The target is bacterial ribonuclease HII.

Target sequence: MSRNGLGPVAGVDEAGRGACCGPISIAACILPDKPIQELAALTDSKKLSASTREKLMPLIKKHALAWSVIVISAQDIDRFGIQHANISGMRRAVAALGTQPGYVLTDAMKVPGFTVPYLPIIGGDASARCIAAASVLAKQTRDDIMTDMANDYPHYGLEIHKGYSTKIHMDAVRHHGASPEHRYSYANVAKAHQEWLHAADNDTTEGGA

Starting minibinder sequence: DRRDRRDRRDRRDREEFVELLRDLKEEFREVPPEMKERFARVLRHFLSDPELRGLLSEANQEELEDFLREVEREVAAQ

Predicted complex (target, then binder):
Amino acid sequence: MSRNGLGPVAGVDEAGRGACCGPISIAACILPDKPIQELAALTDSKKLSASTREKLMPLIKKHALAWSVIVISAQDIDRFGIQHANISGMRRAVAALGTQPGYVLTDAMKVPGFTVPYLPIIGGDASARCIAAASVLAKQTRDDIMTDMANDYPHYGLEIHKGYSTKIHMDAVRHHGASPEHRYSYANVAKAHQEWLHAADNDTTEGGA
Amino acid sequence: DRRDRRDRRDRRDREEFVELLRDLKEEFREVPPEMKERFARVLRHFLSDPELRGLLSEANQEELEDFLREVEREVAAQ
Repeated sequence: MSRNGLGPVAGVDEAGRGACCGPISIAACILPDKPIQELAALTDSKKLSASTREKLMPLIKKHALAWSVIVISAQDIDRFGIQHANISGMRRAVAALGTQPGYVLTDAMKVPGFTVPYLPIIGGDASARCIAAASVLAKQTRDDIMTDMANDYPHYGLEIHKGYSTKIHMDAVRHHGASPEHRYSYANVAKAHQEWLHAADNDTTEGGA
Repeated sequence: DRRDRRDRRDRRDREEFVELLRDLKEEFREVPPEMKERFARVLRHFLSDPELRGLLSEANQEELEDFLREVEREVAAQ
């Protein structure tokens, strides 16, 4: 049935939409129809641990018929908007597959402008293997980027919270200001950065450092 | 009532899926006739596969089945 002129099914998912720092990543993945024992953890009802995702990512790349990851910077998110970045990223991730899918499954996401049919699936990252695989690729790629970014921007804790708005993260933004990798269009970043600017202005008017 | 929290979440998820389908139907109206035929085949494939069908609640399966019937009527009218 899937081979009667439809072609294979791709899953698509994003990671980092809710983060206030760093890029969004979007992945697409086509898996073989047959079950793959090494990938059984993808659809476990339990939330995947970081160590499990690290083990799964190379196995997904080994077994996938095709996969892709698109990374869109915080600066592009600020310039074009998070919704545009997410939608265009999903189109680009599917377009970057080496094999054209017959249709696409998304995790509860509307994606206008796909060149193939798509179906949004509520909770798909926990139940559809191809969406779960895309989710692992997107999240693990992004987590690696954030860990590397912490070397250039060590004061925010990016290696721990991966750019999400923890108390530690937002306190660091109020204390040091937002970095070039922060999403200034997000209200919490804009507010914390503005508070830092006001505090810095008061200190520098007294000849401080 | 905490016992009804799961039922309210399931109803909210169904309402979200219906909204996603509405938007998908709007996009569908603008596609060429060949793509409409392809989309009907996609819906039939998805609904006929127990593992894929099982990704949806029973209520959402019914919504998708209704959509498939609508698509099939449009394809037949071409």

All structures and binding effects described here come from computational prediction, not measurement.

What is the binding consequence of the binder variant p.Arg38Phe?

Prediction: Greatly reduced binding. In the starting design, Arg38 on helix 2 hydrogen-bonds to the backbone of target Pro101 and Gly102 and rests against Val116 and Pro117. The variant cannot be placed reliably on the target. A rigid, nonpolar ring probably suits these exposed backbone groups less well than flexible, polar arginine. The starting design remains the current lead.

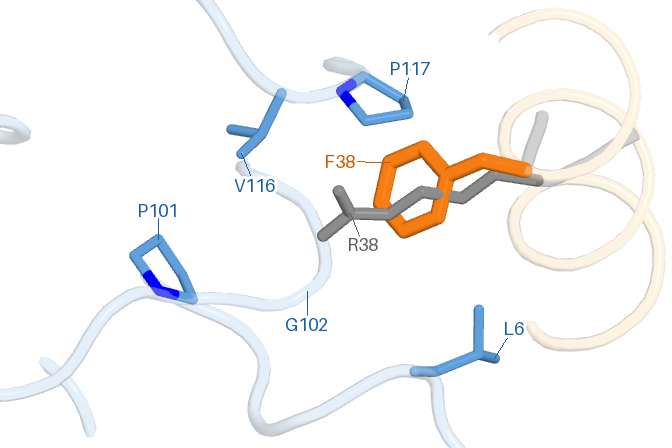
The p.Arg38Phe variant overlaid on the earlier pose, with the old side chain gray, the new one orange, and target Leu6, Pro101, Gly102, Val116 and Pro117 blue. Each close-up shows one of several predicted models, with close polar atoms joined by dashes; the text counts only contacts that most of the models share.

Which verdict describes the effect of p.Leu24Phe on binding?

Prediction: Decline. The loss is large. Leu24, on binder helix 1, lies against target Tyr118, and with phenylalanine no dependable binding arrangement emerges. Both side chains are hydrophobic, so the ring's size or shape is the likely difficulty.

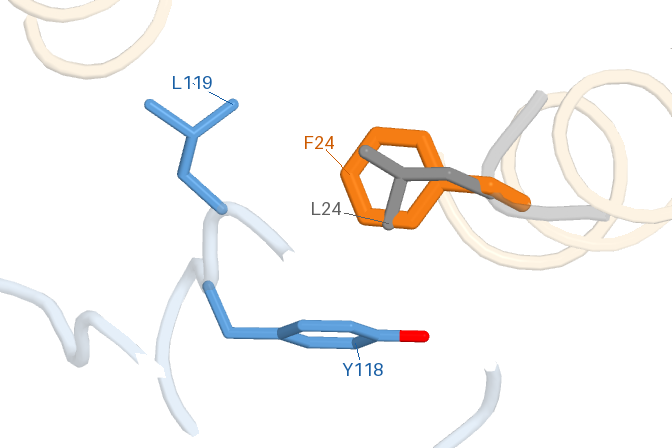
The p.Leu24Phe swap beside target Tyr118 and Leu119.

Is p.Leu20Met a stronger binder than the current lead, or a weaker one?

Prediction: A weaker one. Leu20 on helix 1 meets target Ala108 and Pro120, whereas the variant's placement is uncertain. Methionine keeps the nonpolar character, which suggests that this patch prefers leucine's particular shape.

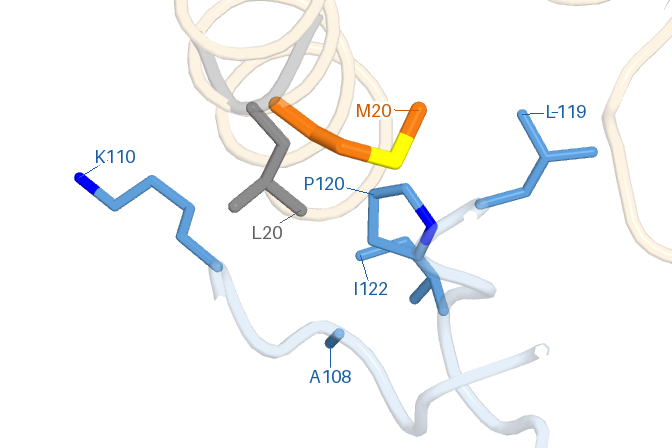
The p.Leu20Met variant overlaid on the earlier pose, near target Ala108, Lys110, Leu119, Pro120 and Ile122.

How would you summarise the binding consequence of p.Val42Pro?

Prediction: Sharply reduced binding. Val42 on helix 2 nestles among target Leu6, Tyr103 and Pro117, and the swap leaves no convincing complex. Proline lacks the amide hydrogen needed for helical hydrogen bonding, so it may distort the helix along with the contacts it carries.

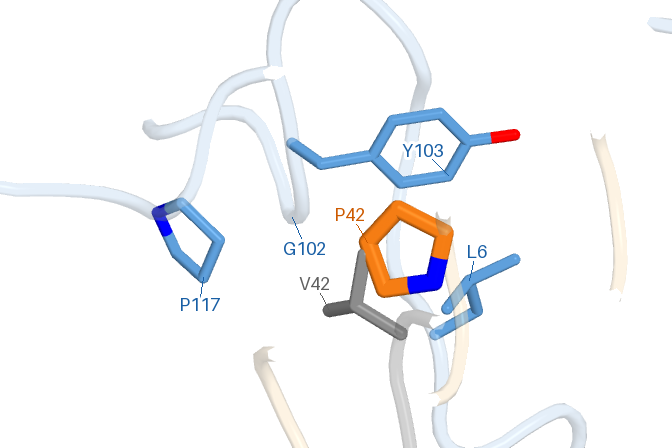
The p.Val42Pro swap with target Leu6, Gly102, Tyr103 and Pro117.

What does p.Leu55Gln mean for binding?

Prediction: Decline. Leu55 on helix 3 touches target Ile121, Ser127 and Ala128, while the variant's contacts cannot be assigned with confidence. Glutamine's polar amide is plausibly a poor match for this mostly nonpolar patch.

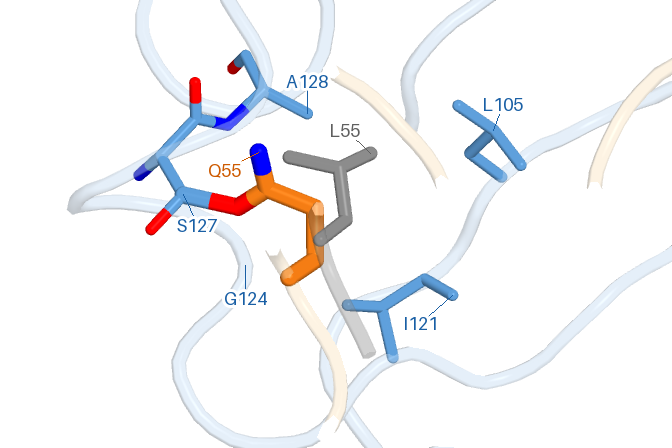
The p.Leu55Gln swap with target Leu105, Ile121, Gly124, Ser127 and Ala128.

Does p.His45Phe bind more strongly or more weakly than the current lead?

Prediction: More strongly. His45 on helix 2 contacts target Met1, Leu6 and Tyr103, hydrogen-bonding to the last. Phe45 gives up that bond and sits against target Asn4 and Leu6. Elsewhere, binder Met35 gains contact with target Thr115 and Val116, binder Asp49 forms a salt bridge with target Arg3, and binder Leu55 loses target Ile121. The benefit may come from a more hydrophobic ring beside Leu6, from these wider adjustments, or both. This variant becomes the current lead.

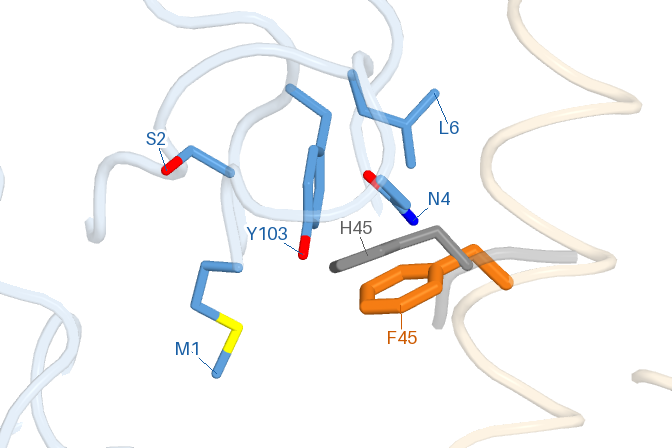
The p.His45Phe swap with target Met1, Ser2, Asn4, Leu6 and Tyr103.

What happens to binding when p.Phe39Pro is added to the current lead?

Prediction: It is greatly reduced. Phe39 on helix 2 leans on target Pro117, and the variant finds no reliable position on the target. Proline removes the aromatic surface and probably disturbs the helix too; this swap cannot separate the two effects.

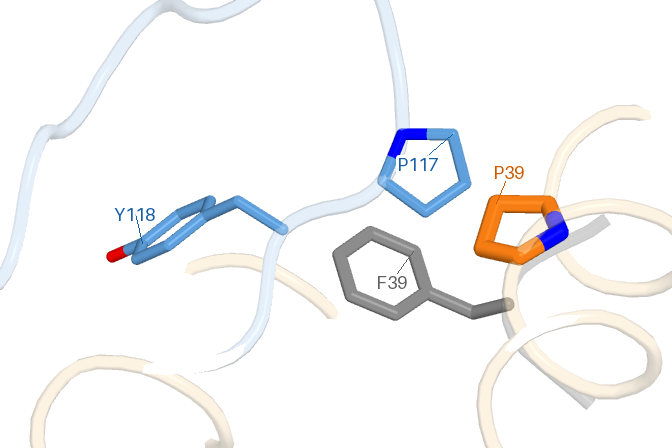
The p.Phe39Pro variant overlaid on the earlier pose, beside target Pro117 and Tyr118.

What verdict captures the binding effect of p.Asp23Phe?

Prediction: Decline. It is a steep one. In the current lead, Asp23 on helix 1 lies against target Lys110 and forms a salt bridge with it. The variant yields no trustworthy complex, plausibly because phenylalanine cannot offer the lysine an opposite charge.

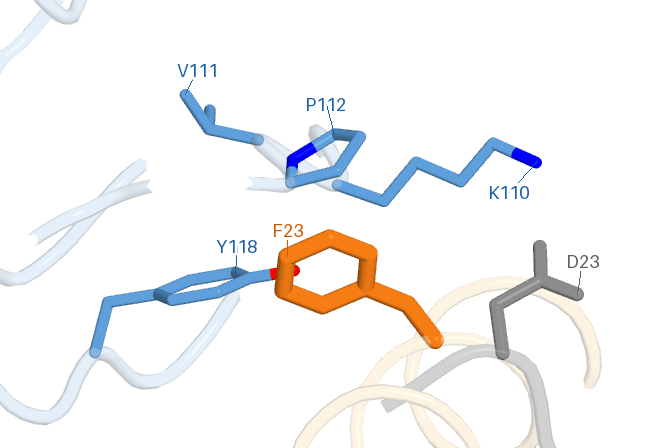
The p.Asp23Phe variant overlaid on the earlier pose, with target Lys110, Val111, Pro112 and Tyr118.

Which better describes p.Leu24Ala, a stronger binder than the current lead or a weaker one?

Prediction: A much weaker one. Alanine is probably too short to maintain leucine's contact from helix 1 to target Tyr118, and the binding arrangement becomes uncertain. Since phenylalanine also fares badly here, the position seems to need a nonpolar side chain of intermediate size.

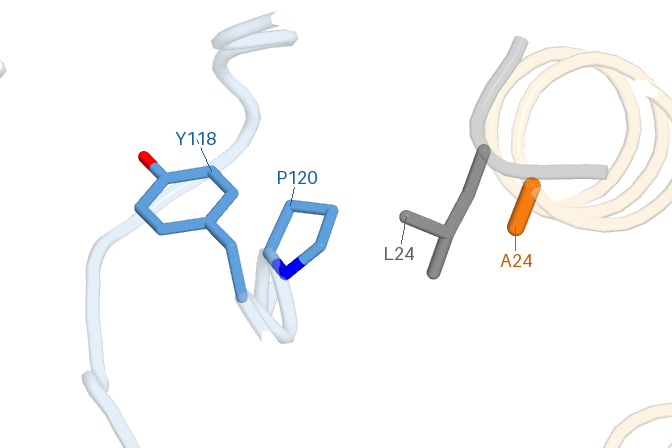
The p.Leu24Ala swap near target Tyr118 and Pro120.

How is binding affected in the p.Phe39Tyr variant?

Prediction: It is greatly enhanced. Tyr39 keeps phenylalanine's contact from helix 2 to target Pro117 and adds a hydrogen bond to the backbone of target Tyr118. Binder Arg41 also gains a hydrogen bond to the backbone of target Gly5. The likely advantage is that tyrosine preserves the ring that proline removes, while its hydroxyl satisfies a polar group on a target strand. This variant, carrying both Tyr39 and Phe45, becomes the current lead.

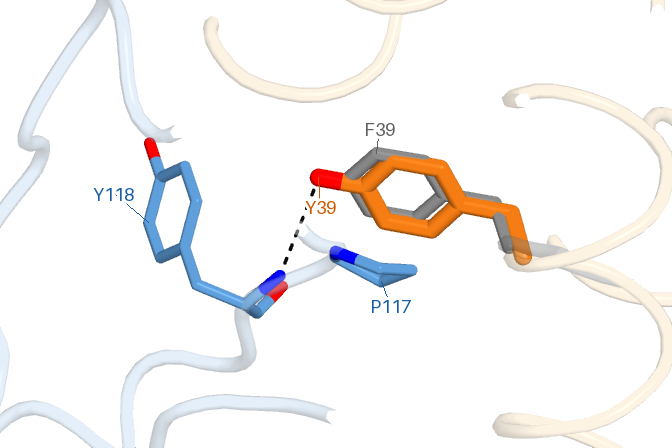
The p.Phe39Tyr swap beside target Pro117 and Tyr118.

What is the binding consequence of p.Glu27Phe?

Prediction: Decline. The drop is large. In the current lead, Glu27 on helix 1 touches target Pro112 and Tyr118 and hydrogen-bonds to that tyrosine. The variant has no well-defined placement. Phenylalanine cannot replace the bond, and its bulk may also crowd the site.

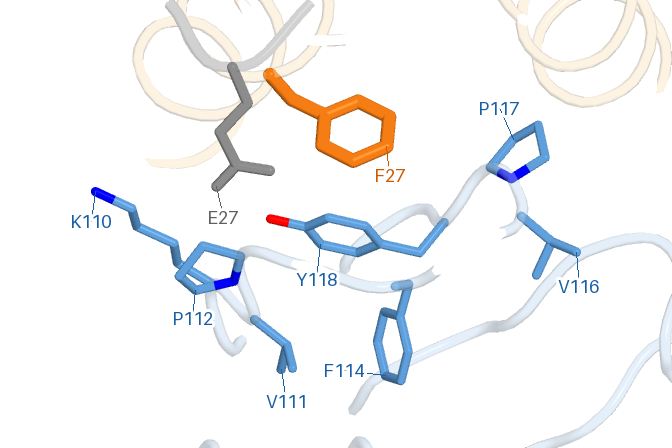
The p.Glu27Phe variant overlaid on the earlier pose, with target residues including Lys110, Pro112, Phe114 and Tyr118.

Compared with the current lead, is p.Leu20Ile a stronger or a weaker binder?

Prediction: A weaker one. Leu20 on helix 1 now reaches target Ala108, Met109 and Pro120, and isoleucine keeps Ala108 and Pro120 but loses Met109. The two side chains are isomers, with isoleucine branching closer to the backbone. As with methionine, shape appears to matter beyond hydrophobicity alone.

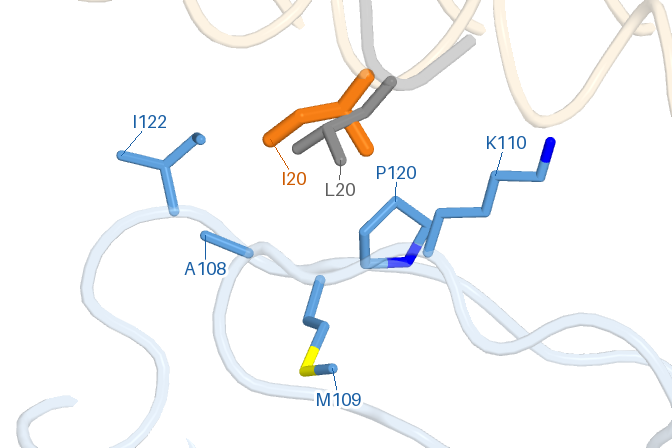
The p.Leu20Ile swap with target Ala108, Met109, Lys110, Pro120 and Ile122.

How would you sum up the effect of p.Arg38Tyr on binding?

Prediction: Reduced binding. In the current lead, Arg38 on helix 2 contacts only target Pro117. Tyrosine retains that contact, touches target Leu6 and Gly102, and hydrogen-bonds to the backbone of both. Binder Leu55 also regains target Ile121, but binder Met35 loses its hold on target Thr115, Val116 and Pro117. Accommodating a ring here may cost more in neighbouring contacts than it gains, a reading consistent with the phenylalanine variant. Arg38 stays.

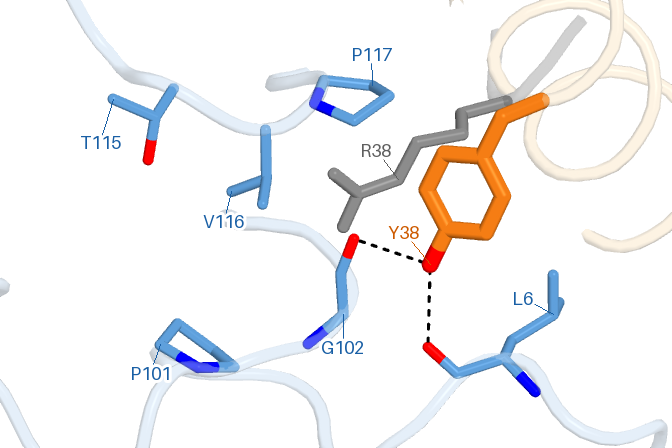
The p.Arg38Tyr swap with target Leu6, Pro101, Gly102, Thr115, Val116 and Pro117.

Which verdict describes the binding consequence of p.Phe17Tyr?

Prediction: None. Phe17 on helix 1 rests on target Ile122. Tyrosine keeps this contact, reaches target Pro120 and hydrogen-bonds to its backbone, yet modelled binding is about the same. The new bond may only repay the cost of taking the hydroxyl out of water. The current lead keeps Phe17.

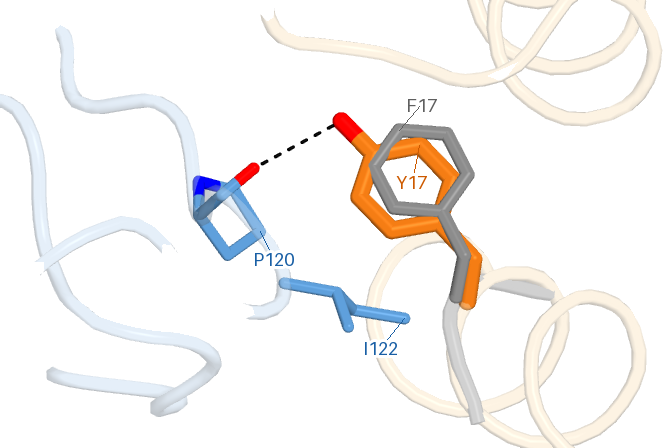
The p.Phe17Tyr swap beside target Pro120 and Ile122.

Is p.Glu63Ile a stronger binder than the current lead, or a weaker one?

Prediction: Neither; it binds about equally well. Position 63 is on helix 4, where neither glutamate nor isoleucine makes lasting contact with the target. That probably explains why removing the charge matters so little. The swap is not carried forward.

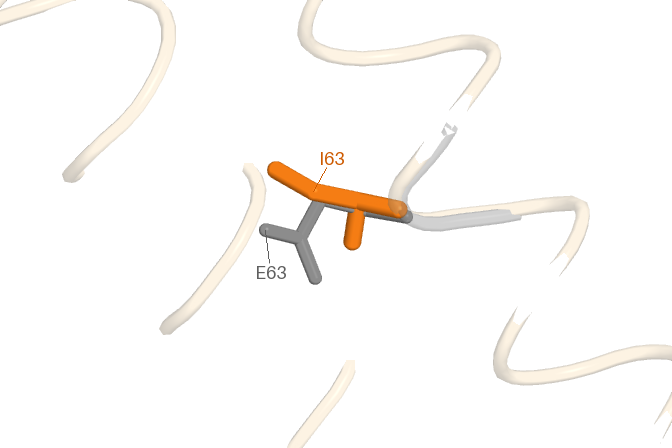
The p.Glu63Ile swap, with no target residue near enough to be drawn.

What is the binding consequence of p.Arg41Val?

Prediction: Essentially unaltered binding. Arg41 on helix 2 hydrogen-bonds to the backbone of target Asn4 and Gly5 and lies against Leu6. Valine keeps only the Leu6 contact. The bonds to this loop near the target's N terminus may contribute little, perhaps because water can replace them. The current lead is unchanged.

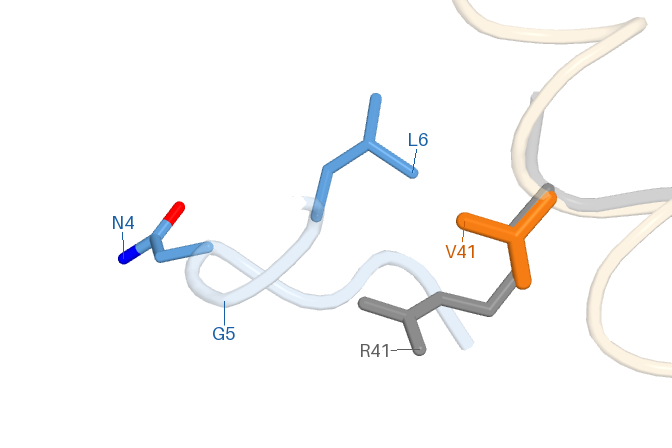
The p.Arg41Val swap with target Asn4, Gly5 and Leu6.

What effect does p.Arg41Ala have on binding?

Prediction: None. Alanine loses the same hydrogen bonds from helix 2 and only grazes target Leu6, yet the variant fares about as well as the current lead. Together with valine, it suggests that this side chain adds little to predicted affinity. Arg41 is retained.

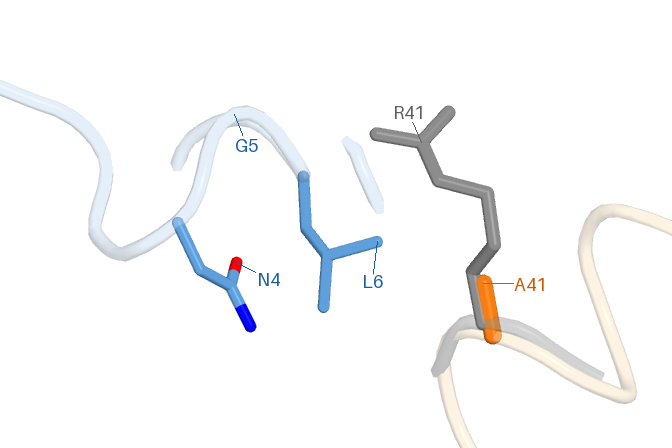
The p.Arg41Ala swap with target Asn4, Gly5 and Leu6.

The best design overall carries p.Phe39Tyr and p.His45Phe. It is predicted to bind far better than the starting design, and its interface is modelled with confidence.

Final sequence: DRRDRRDRRDRRDREEFVELLRDLKEEFREVPPEMKERYARVLRFFLSDPELRGLLSEANQEELEDFLREVEREVAAQ

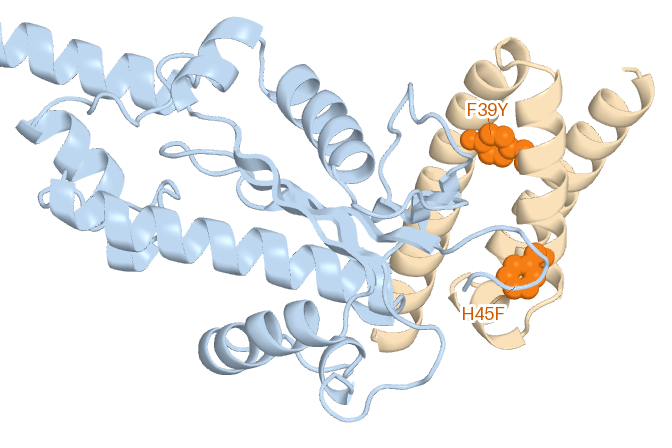
The whole final complex, with the target pale blue, the binder pale orange, and the side chains from p.Phe39Tyr and p.His45Phe as orange spheres.

The predictions favor a binder that covers the target's Pro117 to Ile122 stretch and the nearby Leu6 and Tyr103 with well-fitted nonpolar side chains, supported by selected polar contacts. On binder helix 2, they favor tyrosine at 39, lying on target Pro117 and bonding to the Tyr118 backbone, and phenylalanine at 45 against target Leu6. Compact Val42 and flexible Arg38 are worth keeping. Binder Met35, Leu43 and Phe46 extend the nonpolar surface, though no variant tests them.

On binder helix 1, the predictions favor leucine at 20, against target Ala108, Met109 and Pro120, and at 24, against target Tyr118. They also favor acidic side chains at 23 and 27, paired with target Lys110 and Tyr118 respectively. On helix 3, nonpolar Leu55 is preferred to glutamine beside target Ser127 and Ala128. Binder positions 17, 41 and 63 tolerate the swaps tried.

The predictions argue against proline at binder positions 39 and 42, aromatic rings at 23, 24, 27 and 38, and changes to the size or shape of Leu20 and Leu24. An added hydrogen bond is no guarantee of progress: tyrosine reaches the target backbone from positions 17, 38 and 39, but predicted binding improves only at 39.